# Substitutions in an antibody Fv against Aeromonas nucleoside 2-deoxyribosyltransferase

Target, nucleoside 2-deoxyribosyltransferase from Aeromonas: MKKVFIVVPFNQLVDTQLPRYLVRELLLKREGSLVLNPAVLPLGLEESEYAKICMALLSIAQEVHFLPGWESDRVSRALHAMAQTGEQVIHLDGLVSVSASHVERGCYEQES

Starting Fv, each chain numbered sequentially: VH: EVQLVESGGGLVQPGGSLRLSCAASEFTVSDHVMSWVRQAPGKGLEWVSVIFTSEVTEYADSVKGRFTISRDSSKNTLYLQMNSLRAEDTAVYYCARSLFPYLLEYWGQGTLVTVSS VL: DIQMTQPPSPLFASVGDRVTITCRASQSIYEGVAWYQQKPGKAPKLLIYKAKKLQSGVPSRFSGSGSETEFTLTISSLQPDDFATYYCQQNLIDPITFGQGTKVEIK

Modelled complex:
């Protein structure tokens, strides 16, 4: 069963945007994935505590999903940076997925 | 090959303004995360600002509210608008392209900004 | 903010020496460290990322190690071209920060 981590920006845990992440989880579960969704964590965590938990979820995931708006949150940006040089498959909605294991000198130049 | 060329540096009085430019070649600026990093004479490196592909921006606390990072896709150019300049802003300013947010893979040669009476 | 601390400069060495430069982070940054080389009048050049991965085109005498808070850059046999200033950088979370630099000078 494929483990998929959904990145939920810290600033969206108490926001009207939260349903987007619950819908993504549902869709992934219907495809047979084991979904690691930090949206189920208790409210009131500090940003550093949330980051620790999310780094652990990333470390066990095989695939990581970023939804639009992730770049506005510094924890989500740190998770992206870690994933870029890791072995996880990175999914960015509406963009070609690129991992550091496939990035060589000039790779971005070829896609531009 | 990838090239970054900074310009717009010079001598300015305290309280003045400058706009730095970074012309890029062999890649599209708006497709990449771009940063400004500065180095005061004889000192170490200090990150100044970043712009992400989504247009999200971040700034070092020392420049927040005074500096604005932007880009112009039609000119393939990154900008740093610097207002309310202070003597401590005196530095060589580098633009850089990231492979991912903060891994500064390609650097320009820098442009000197001197803030002095 | 995460402070990056490097030992006092300069570090004196001779060609052929094994040179080790250390860097300490004020809190855990996992492997979120890069190393840059800078020569006078030049822009920095990326050497190592994710604590231990060698950037393309960098000689294999350069290596990196460490995790969490303690990191090292090692030059296994110093060459004349390696006399320069070396900066560590935490590149995990903004604001990104650099160490103050370690200058490797000829003995």
């Amino acid at each position: 069963m494929k483990k998929v981590f959904i990145v939920v920006p810290f600033n969206q845990l108490v926001d009207t945007q939260l349903p987007r992440y619950l819908v993504r989880e549902l869709l992934l579960k219907r495809e047979g994935s084991l979904v690691l969704n930090p949206a189920v964590l208790p409210l009131g965590l500090e940003e550093s505590e949330y980051a620790k938990i999310c780094m652990a979820l990333l470390s066990i995931a095989q695939e990581v999903h970023f939804l639009p708006g992730w770049e506005s949150d510094r924890v989500s940006r740190a998770l992206h940076a870690m994933a870029q040089t890791g072995e996880q498959v990175i999914h960015l909605d509406g963009l070609v997925s690129v991992s550091a294991s496939h990035v060589e000198r000039g790779c971005y130049e070829q896609e531009s | 090959e990838v090239q970054l060329v900074e310009s717009g540096g010079g001598l300015v009085q305290p309280g003045g303004s400058l706009r730095l430019s970074c012309a890029a070649s062999e890649f599209t600026v708006s497709d990449h995360v771009m940063s400004w990093v500065r180095q005061a004479p004889g000192k170490g490196l200090e990150w100044v600002s970043v712009i992400f592909t989504s247009e999200v921006t971040e700034y070092a606390d020392s420049v927040k509210g005074r500096f604005t990072i932007s880009r112009d896709s039609s000119k393939n150019t990154l900008y740093l608008q610097m207002n309310s300049l202070r003597a401590e802003d005196t530095a060589v300013y580098y633009c850089a392209r990231s492979l991912f947010p903060y891994l500064l893979e390609y650097w320009g040669q820098g442009t000197l900004v001197t803030v002095s009476s | 903010d995460i402070q990056m601390t490097q030992p006092p400069s300069p570090l004196f060495a001779s060609v052929g020496d094994r040179v080790t430069i250390t860097c300490r982070a004020s809190q855990s940054i996992y492997e979120g460290v890069a190393w840059y080389q800078q020569k006078p009048g030049k822009a920095p050049k990326l050497l190592i990322y994710k604590a231990k991965k060698l950037q393309s085109g960098v000689p294999s005498r350069f290596s990196g190690s460490g995790s969490e808070t303690e990191f090292t850059l090692t030059i296994s046999s110093l060459q004349p071209d390696d006399f320069a200033t070396y900066y560590c950088q935490q590149n995990l979370i903004d604001p990104i920060t650099f160490g103050q630099g370690t200058k490797v000078e000829i003995k």

All structures and outcomes here were computed, not measured.

## Trial 1: light-chain E31K + G32A

Neither light-chain Glu31 nor Gly32 had a steady target contact. Here E31K + G32A was predicted to raise binding, and the variant became the parent for subsequent work. Lys31 packed against target Thr85, Ala32 grazed it, and the pose shifted. Better packing around Thr85 may have helped, but neither substitution could be credited alone.

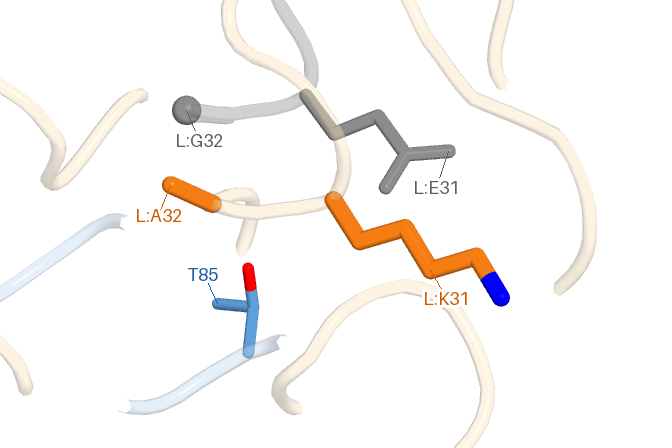
Light-chain E31K + G32A beside Thr85, with old side chains gray, new ones orange and target residues blue. Here and below, any dashes link polar atoms that lie close in one sampled model; the text counts only contacts that most of the models share.

## Trial 2: heavy-chain P101L + light-chain Y30F

Heavy-chain Pro101 only brushed target His80, while light-chain Tyr30 lay against target Met55 and Met82. Predicted binding after both substitutions was better than the parent's, and both were kept. Leu101 reached target Trp70, Arg77 and His80, and Phe30 retained the methionine contacts. Leucine probably filled space that proline could not, although removing a hydroxyl near the nonpolar methionines may also have contributed.

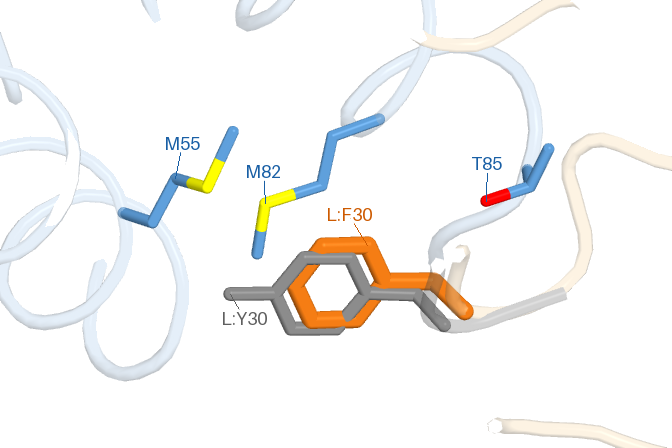
Light-chain Y30F with target Met55, Met82 and Thr85.

## Trial 3: heavy-chain F100Y

Heavy-chain Phe100 rested on target Gln84. The predicted effect of F100Y was favorable, making this the new parent. Tyr100 still packed on Gln84; light-chain Leu92 gained target Ala81, while heavy-chain Leu101 lost target Arg77. A hydroxyl may suit the polar surroundings, but no new hydrogen bond explained the gain.

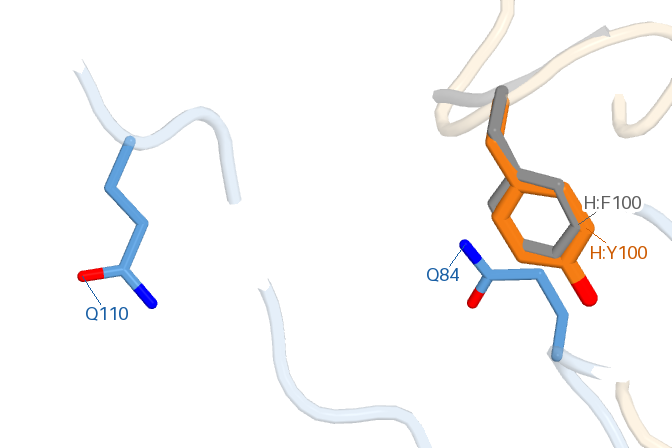
Heavy-chain F100Y with target Gln84 and Gln110.

## Trial 4: heavy-chain F52R + light-chain F30W

Heavy-chain Phe52 packed against target Glu71 and Arg77, and light-chain Phe30 against the methionines. Here F52R + F30W was predicted to lower binding sharply, and the parent stayed. The complex could not be modelled reliably. Charge repulsion near Arg77 and the bulk of tryptophan were both possible causes.

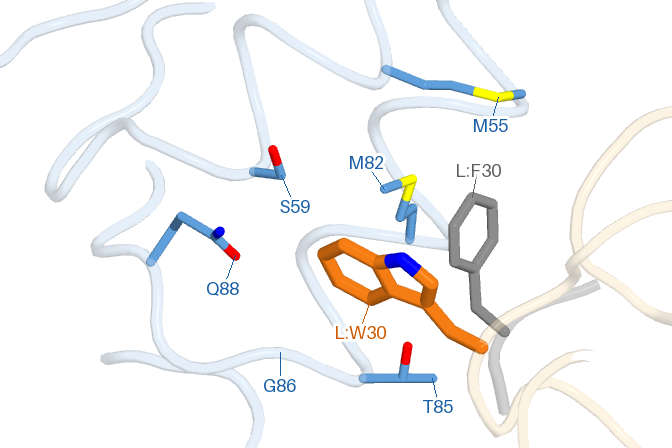
Light-chain F30W amid target residues including Met55, Met82 and Thr85.

## Trial 5: light-chain K31G

Light-chain Lys31 leaned on target Thr85. Predicted binding after K31G was on par with that of the parent, which was retained. Gly31 made only glancing contact. The lysine thus seemed dispensable, suggesting that the first trial's gain came from adding Ala32, removing Glu31 or shifting the pose.

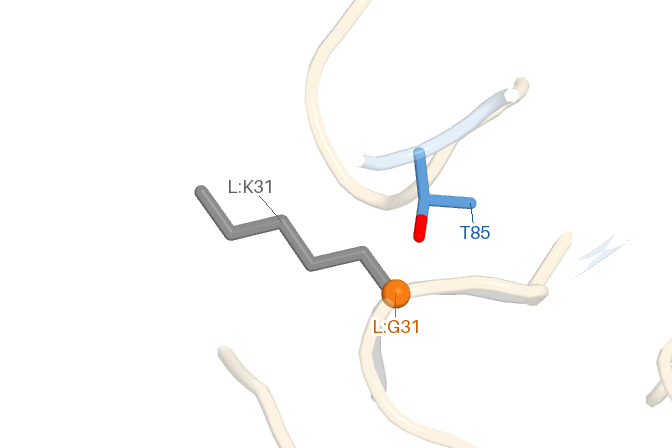
Light-chain K31G beside target Thr85.

## Trial 6: heavy-chain Y100S

Heavy-chain Tyr100 covered target Gln84. The predicted effect of Y100S was unfavorable, so tyrosine remained. Ser100 held no steady contact, and packing on target Ala81 and Thr85 diminished. A hydroxyl on a short side chain apparently could not replace the ring.

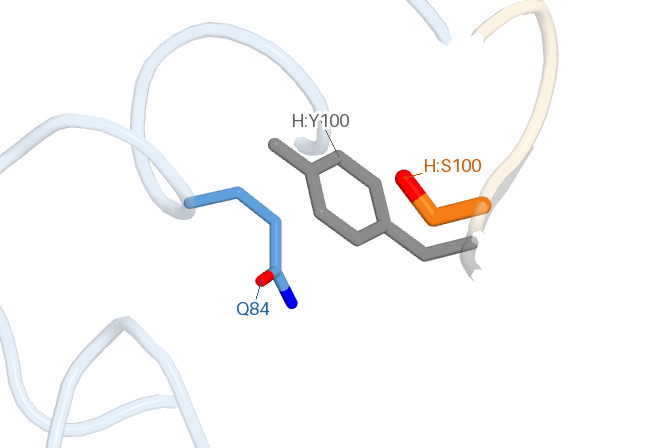
Heavy-chain Y100S beside target Gln84.

## Trial 7: heavy-chain E58P + Y100F

Heavy-chain Glu58 formed a salt bridge with target Arg77, and Tyr100 packed on target Gln84. Here E58P + Y100F lowered predicted binding and was discarded. Pro58 scarcely reached Arg77, whereas Phe100 kept its contact. Losing the charge pair probably hurt, but Y100F also reversed an earlier gain, so the cost could not be apportioned.

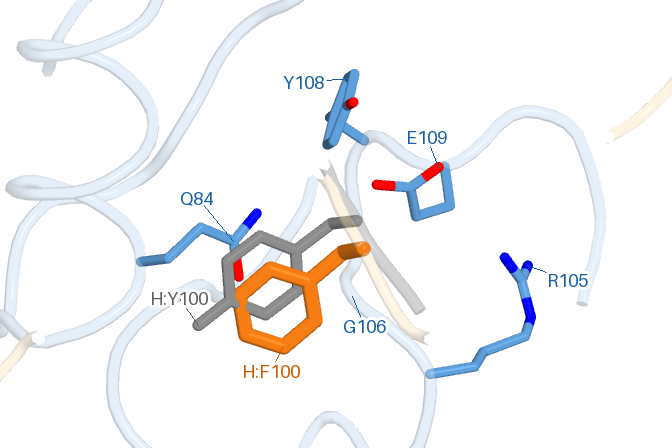
Heavy-chain Y100F with target residues including Gln84, Arg105 and Tyr108.

## Trial 8: heavy-chain T53D + light-chain D94H

Heavy-chain Thr53 lay lightly against target Glu71. Light-chain Asp94 packed on target Arg74, hydrogen-bonded to it through the backbone, and formed a salt bridge with target Arg77. Predicted binding after these substitutions was far worse than the parent's, and neither was kept. No dependable pose emerged. Placing an acid beside Glu71 and removing one from the arginines could each have spoiled charge complementarity.

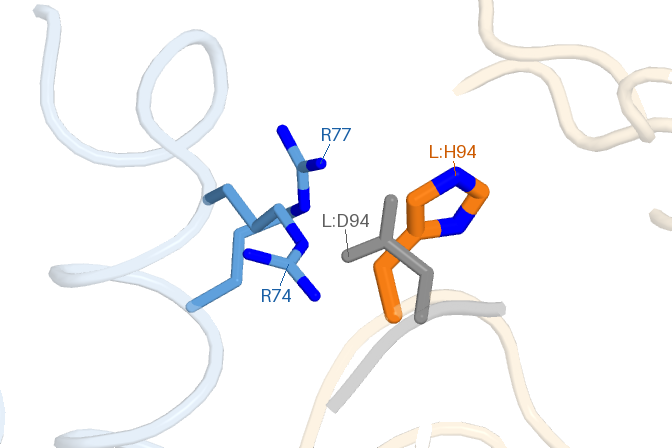
Light-chain D94H, overlaid on the parent's pose, with target Arg74 and Arg77.

## Trial 9: light-chain F30W + D94N

Light-chain Phe30 contacted the target methionines, and Asp94 engaged target Arg74 and Arg77. The predicted effect of F30W + D94N was strongly unfavorable, leaving the parent unchanged. Trp30 still met both methionines. Asn94 kept the backbone hydrogen bond but lost the Arg74 packing and Arg77 salt bridge. Because asparagine resembles an uncharged aspartate, charge was a likely factor, though tryptophan could not be cleared.

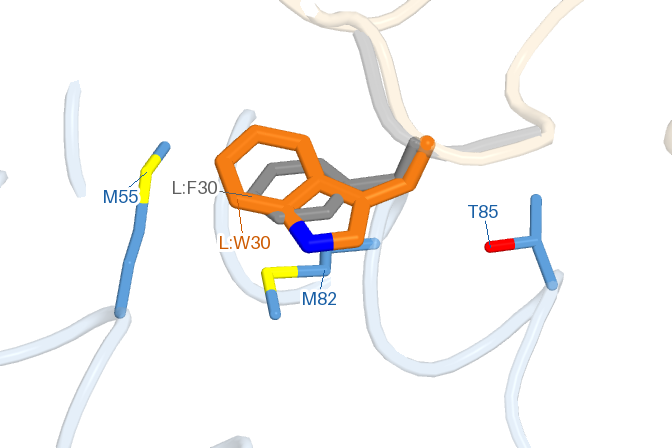
Light-chain F30W with target Met55, Met82 and Thr85.

## Trial 10: heavy-chain F52N

The ring of heavy-chain Phe52 lay against target Glu71 and Arg77. Here F52N was predicted to lower binding greatly and was rejected. The model found no reliable pose. Charged side chains have nonpolar stems, and a broad ring probably packed against these better than asparagine could. Losing that ring might also explain trial 4.

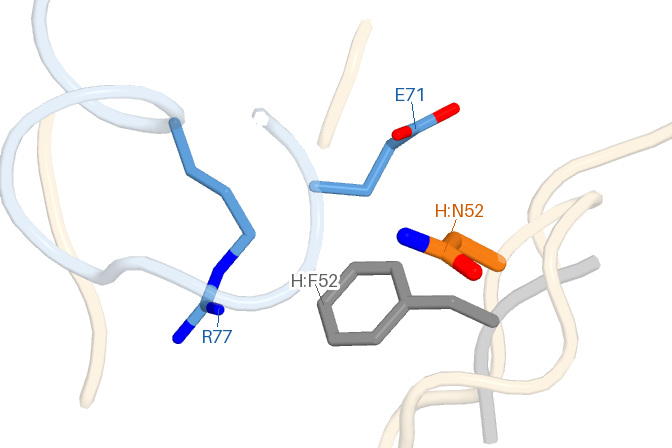
Heavy-chain F52N with target Glu71 and Arg77.

## Trial 11: heavy-chain V56W + light-chain F30I

Heavy-chain Val56 touched target Ser72, and light-chain Phe30 spanned target Met55 and Met82. Predicted binding after the pair roughly matched that of the parent, which stayed in place. In a shifted pose, Trp56 still packed on Ser72, while Ile30 kept only Met82. Both positions may have been tolerant, or opposing effects may have cancelled.

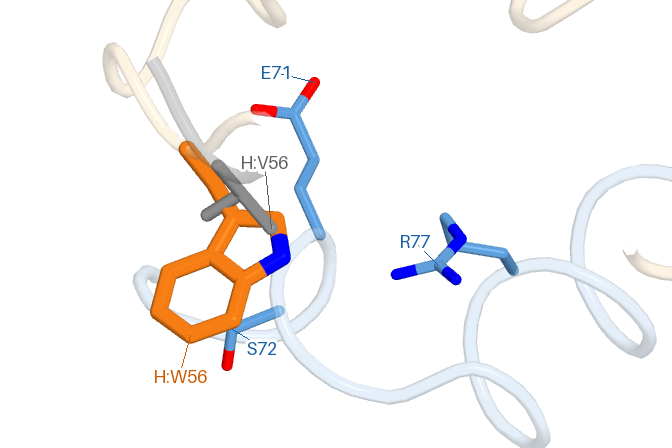
Heavy-chain V56W with target Glu71, Ser72 and Arg77.

## Trial 12: heavy-chain T53V

Heavy-chain Thr53 just reached target Glu71. The predicted effect of T53V was favorable, and it was carried forward. Val53 brushed target Glu71, Cys107 and Tyr108. The pose shifted, with heavy-chain Tyr100 and Leu101 now both packing on Tyr108. Exchanging a hydroxyl for a methyl group may have suited this less polar loop surface, with much of the benefit arising indirectly.

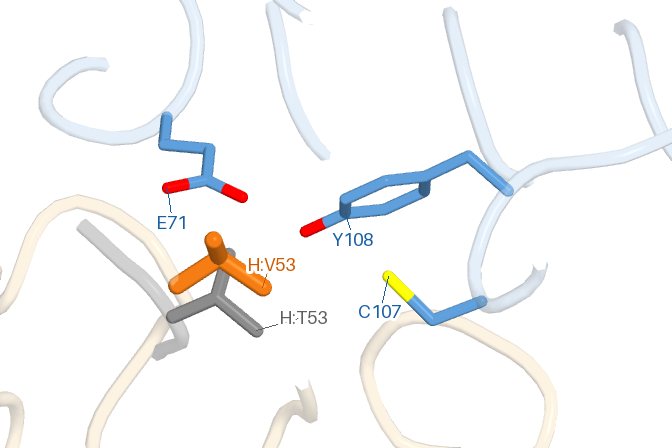
Heavy-chain T53V with target Glu71, Cys107 and Tyr108.

## Trial 13: light-chain K53R

Light-chain Lys53 formed a salt bridge with target Glu111. Here K53R kept predicted binding steady and was not adopted. Arg53 had no lasting target contact, so this bridge, near the end of the target chain, probably contributed little.

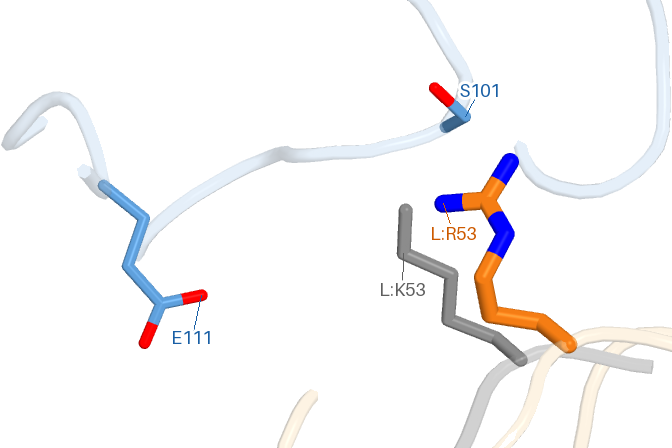
Light-chain K53R with target Ser101 and Glu111.

## Trial 14: heavy-chain L101A + light-chain D94E

Heavy-chain Leu101 nestled among target Trp70, Arg77, His80, Ala81 and Tyr108. Light-chain Asp94 by now formed salt bridges with both target Arg74 and Arg77. Predicted binding after these substitutions was worse than the parent's, and both were dropped. Ala101 made no steady contact, and Glu94 lost the packing and salt bridge with Arg74. Either loss could have mattered.

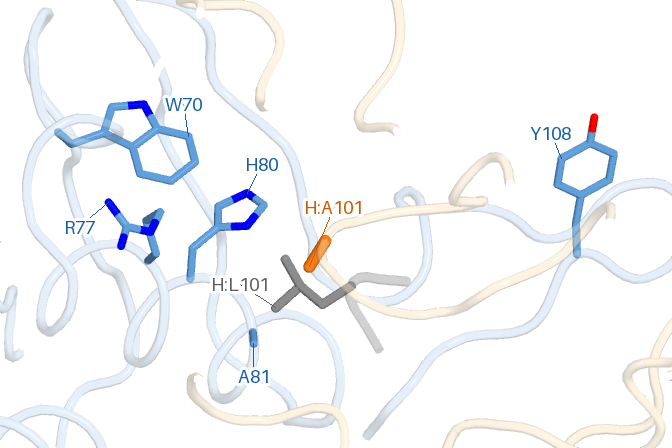
Heavy-chain L101A with target Trp70, Arg77, His80, Ala81 and Tyr108.

## Trial 15: light-chain I93V + D94E

Light-chain Ile93 packed on target Arg74 and Ala78, next to Asp94 and its arginine partners. The predicted effect of I93V + D94E was unfavorable, and the parent was kept. Val93 preserved its contacts, while Glu94 again bridged only to Arg77. The longer acid probably fitted less well, although D94E was never tested alone.

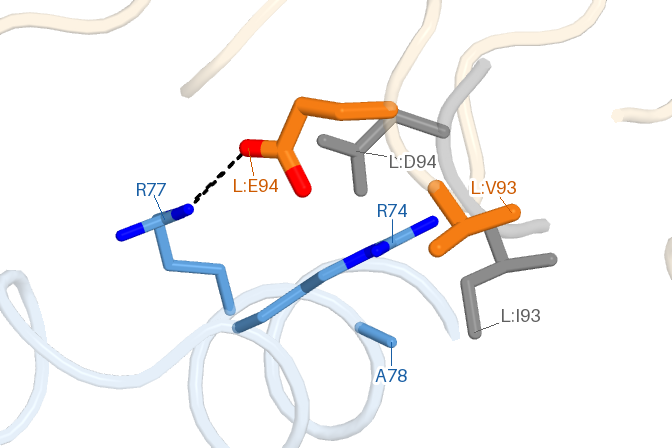
Light-chain I93V + D94E with target Arg74, Arg77 and Ala78.

## The final design

The best design came from trial 12 and carried heavy-chain T53V + F100Y + P101L and light-chain Y30F + E31K + G32A. Its interface was confidently modelled, and its predicted binding far exceeded that of the starting Fv.

Final sequence: VH: EVQLVESGGGLVQPGGSLRLSCAASEFTVSDHVMSWVRQAPGKGLEWVSVIFVSEVTEYADSVKGRFTISRDSSKNTLYLQMNSLRAEDTAVYYCARSLYLYLLEYWGQGTLVTVSS VL: DIQMTQPPSPLFASVGDRVTITCRASQSIFKAVAWYQQKPGKAPKLLIYKAKKLQSGVPSRFSGSGSETEFTLTISSLQPDDFATYYCQQNLIDPITFGQGTKVEIK

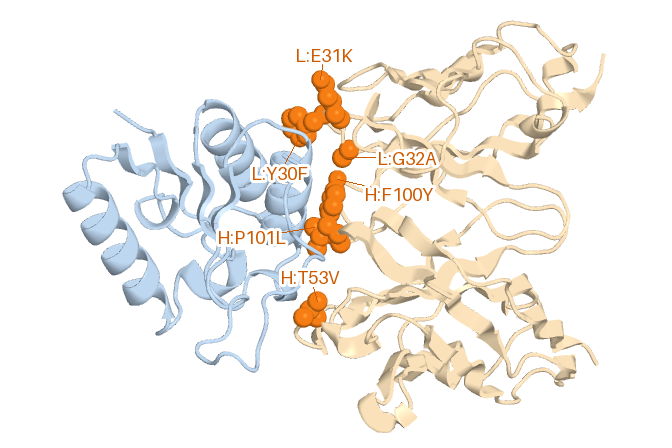
The final complex, with the target pale blue, the binder pale orange and substituted side chains as orange spheres.

## What the target wants

The predictions favored an aromatic ring at heavy-chain 52 against target Glu71 and Arg77, and tyrosine at heavy-chain 100 against target Gln84 and Tyr108. Nonpolar side chains suited heavy-chain 53, where valine helped, and apparently heavy-chain 101, where leucine filled the space by target Trp70 and His80. Light-chain 30 accommodated phenylalanine or isoleucine against target Met82.

Paired substitutions pointed to keeping acids opposite the target's arginines: aspartate specifically at light-chain 94, and glutamate at heavy-chain 58. Light-chain 31 and 53, and perhaps heavy-chain 56, were more forgiving.

The predictions most clearly discouraged small polar replacements for the rings at heavy-chain 52 and 100. Less certainly, they argued against neutralizing or lengthening light-chain Asp94, shortening heavy-chain Leu101, and introducing aspartate at heavy-chain 53 or tryptophan at light-chain 30.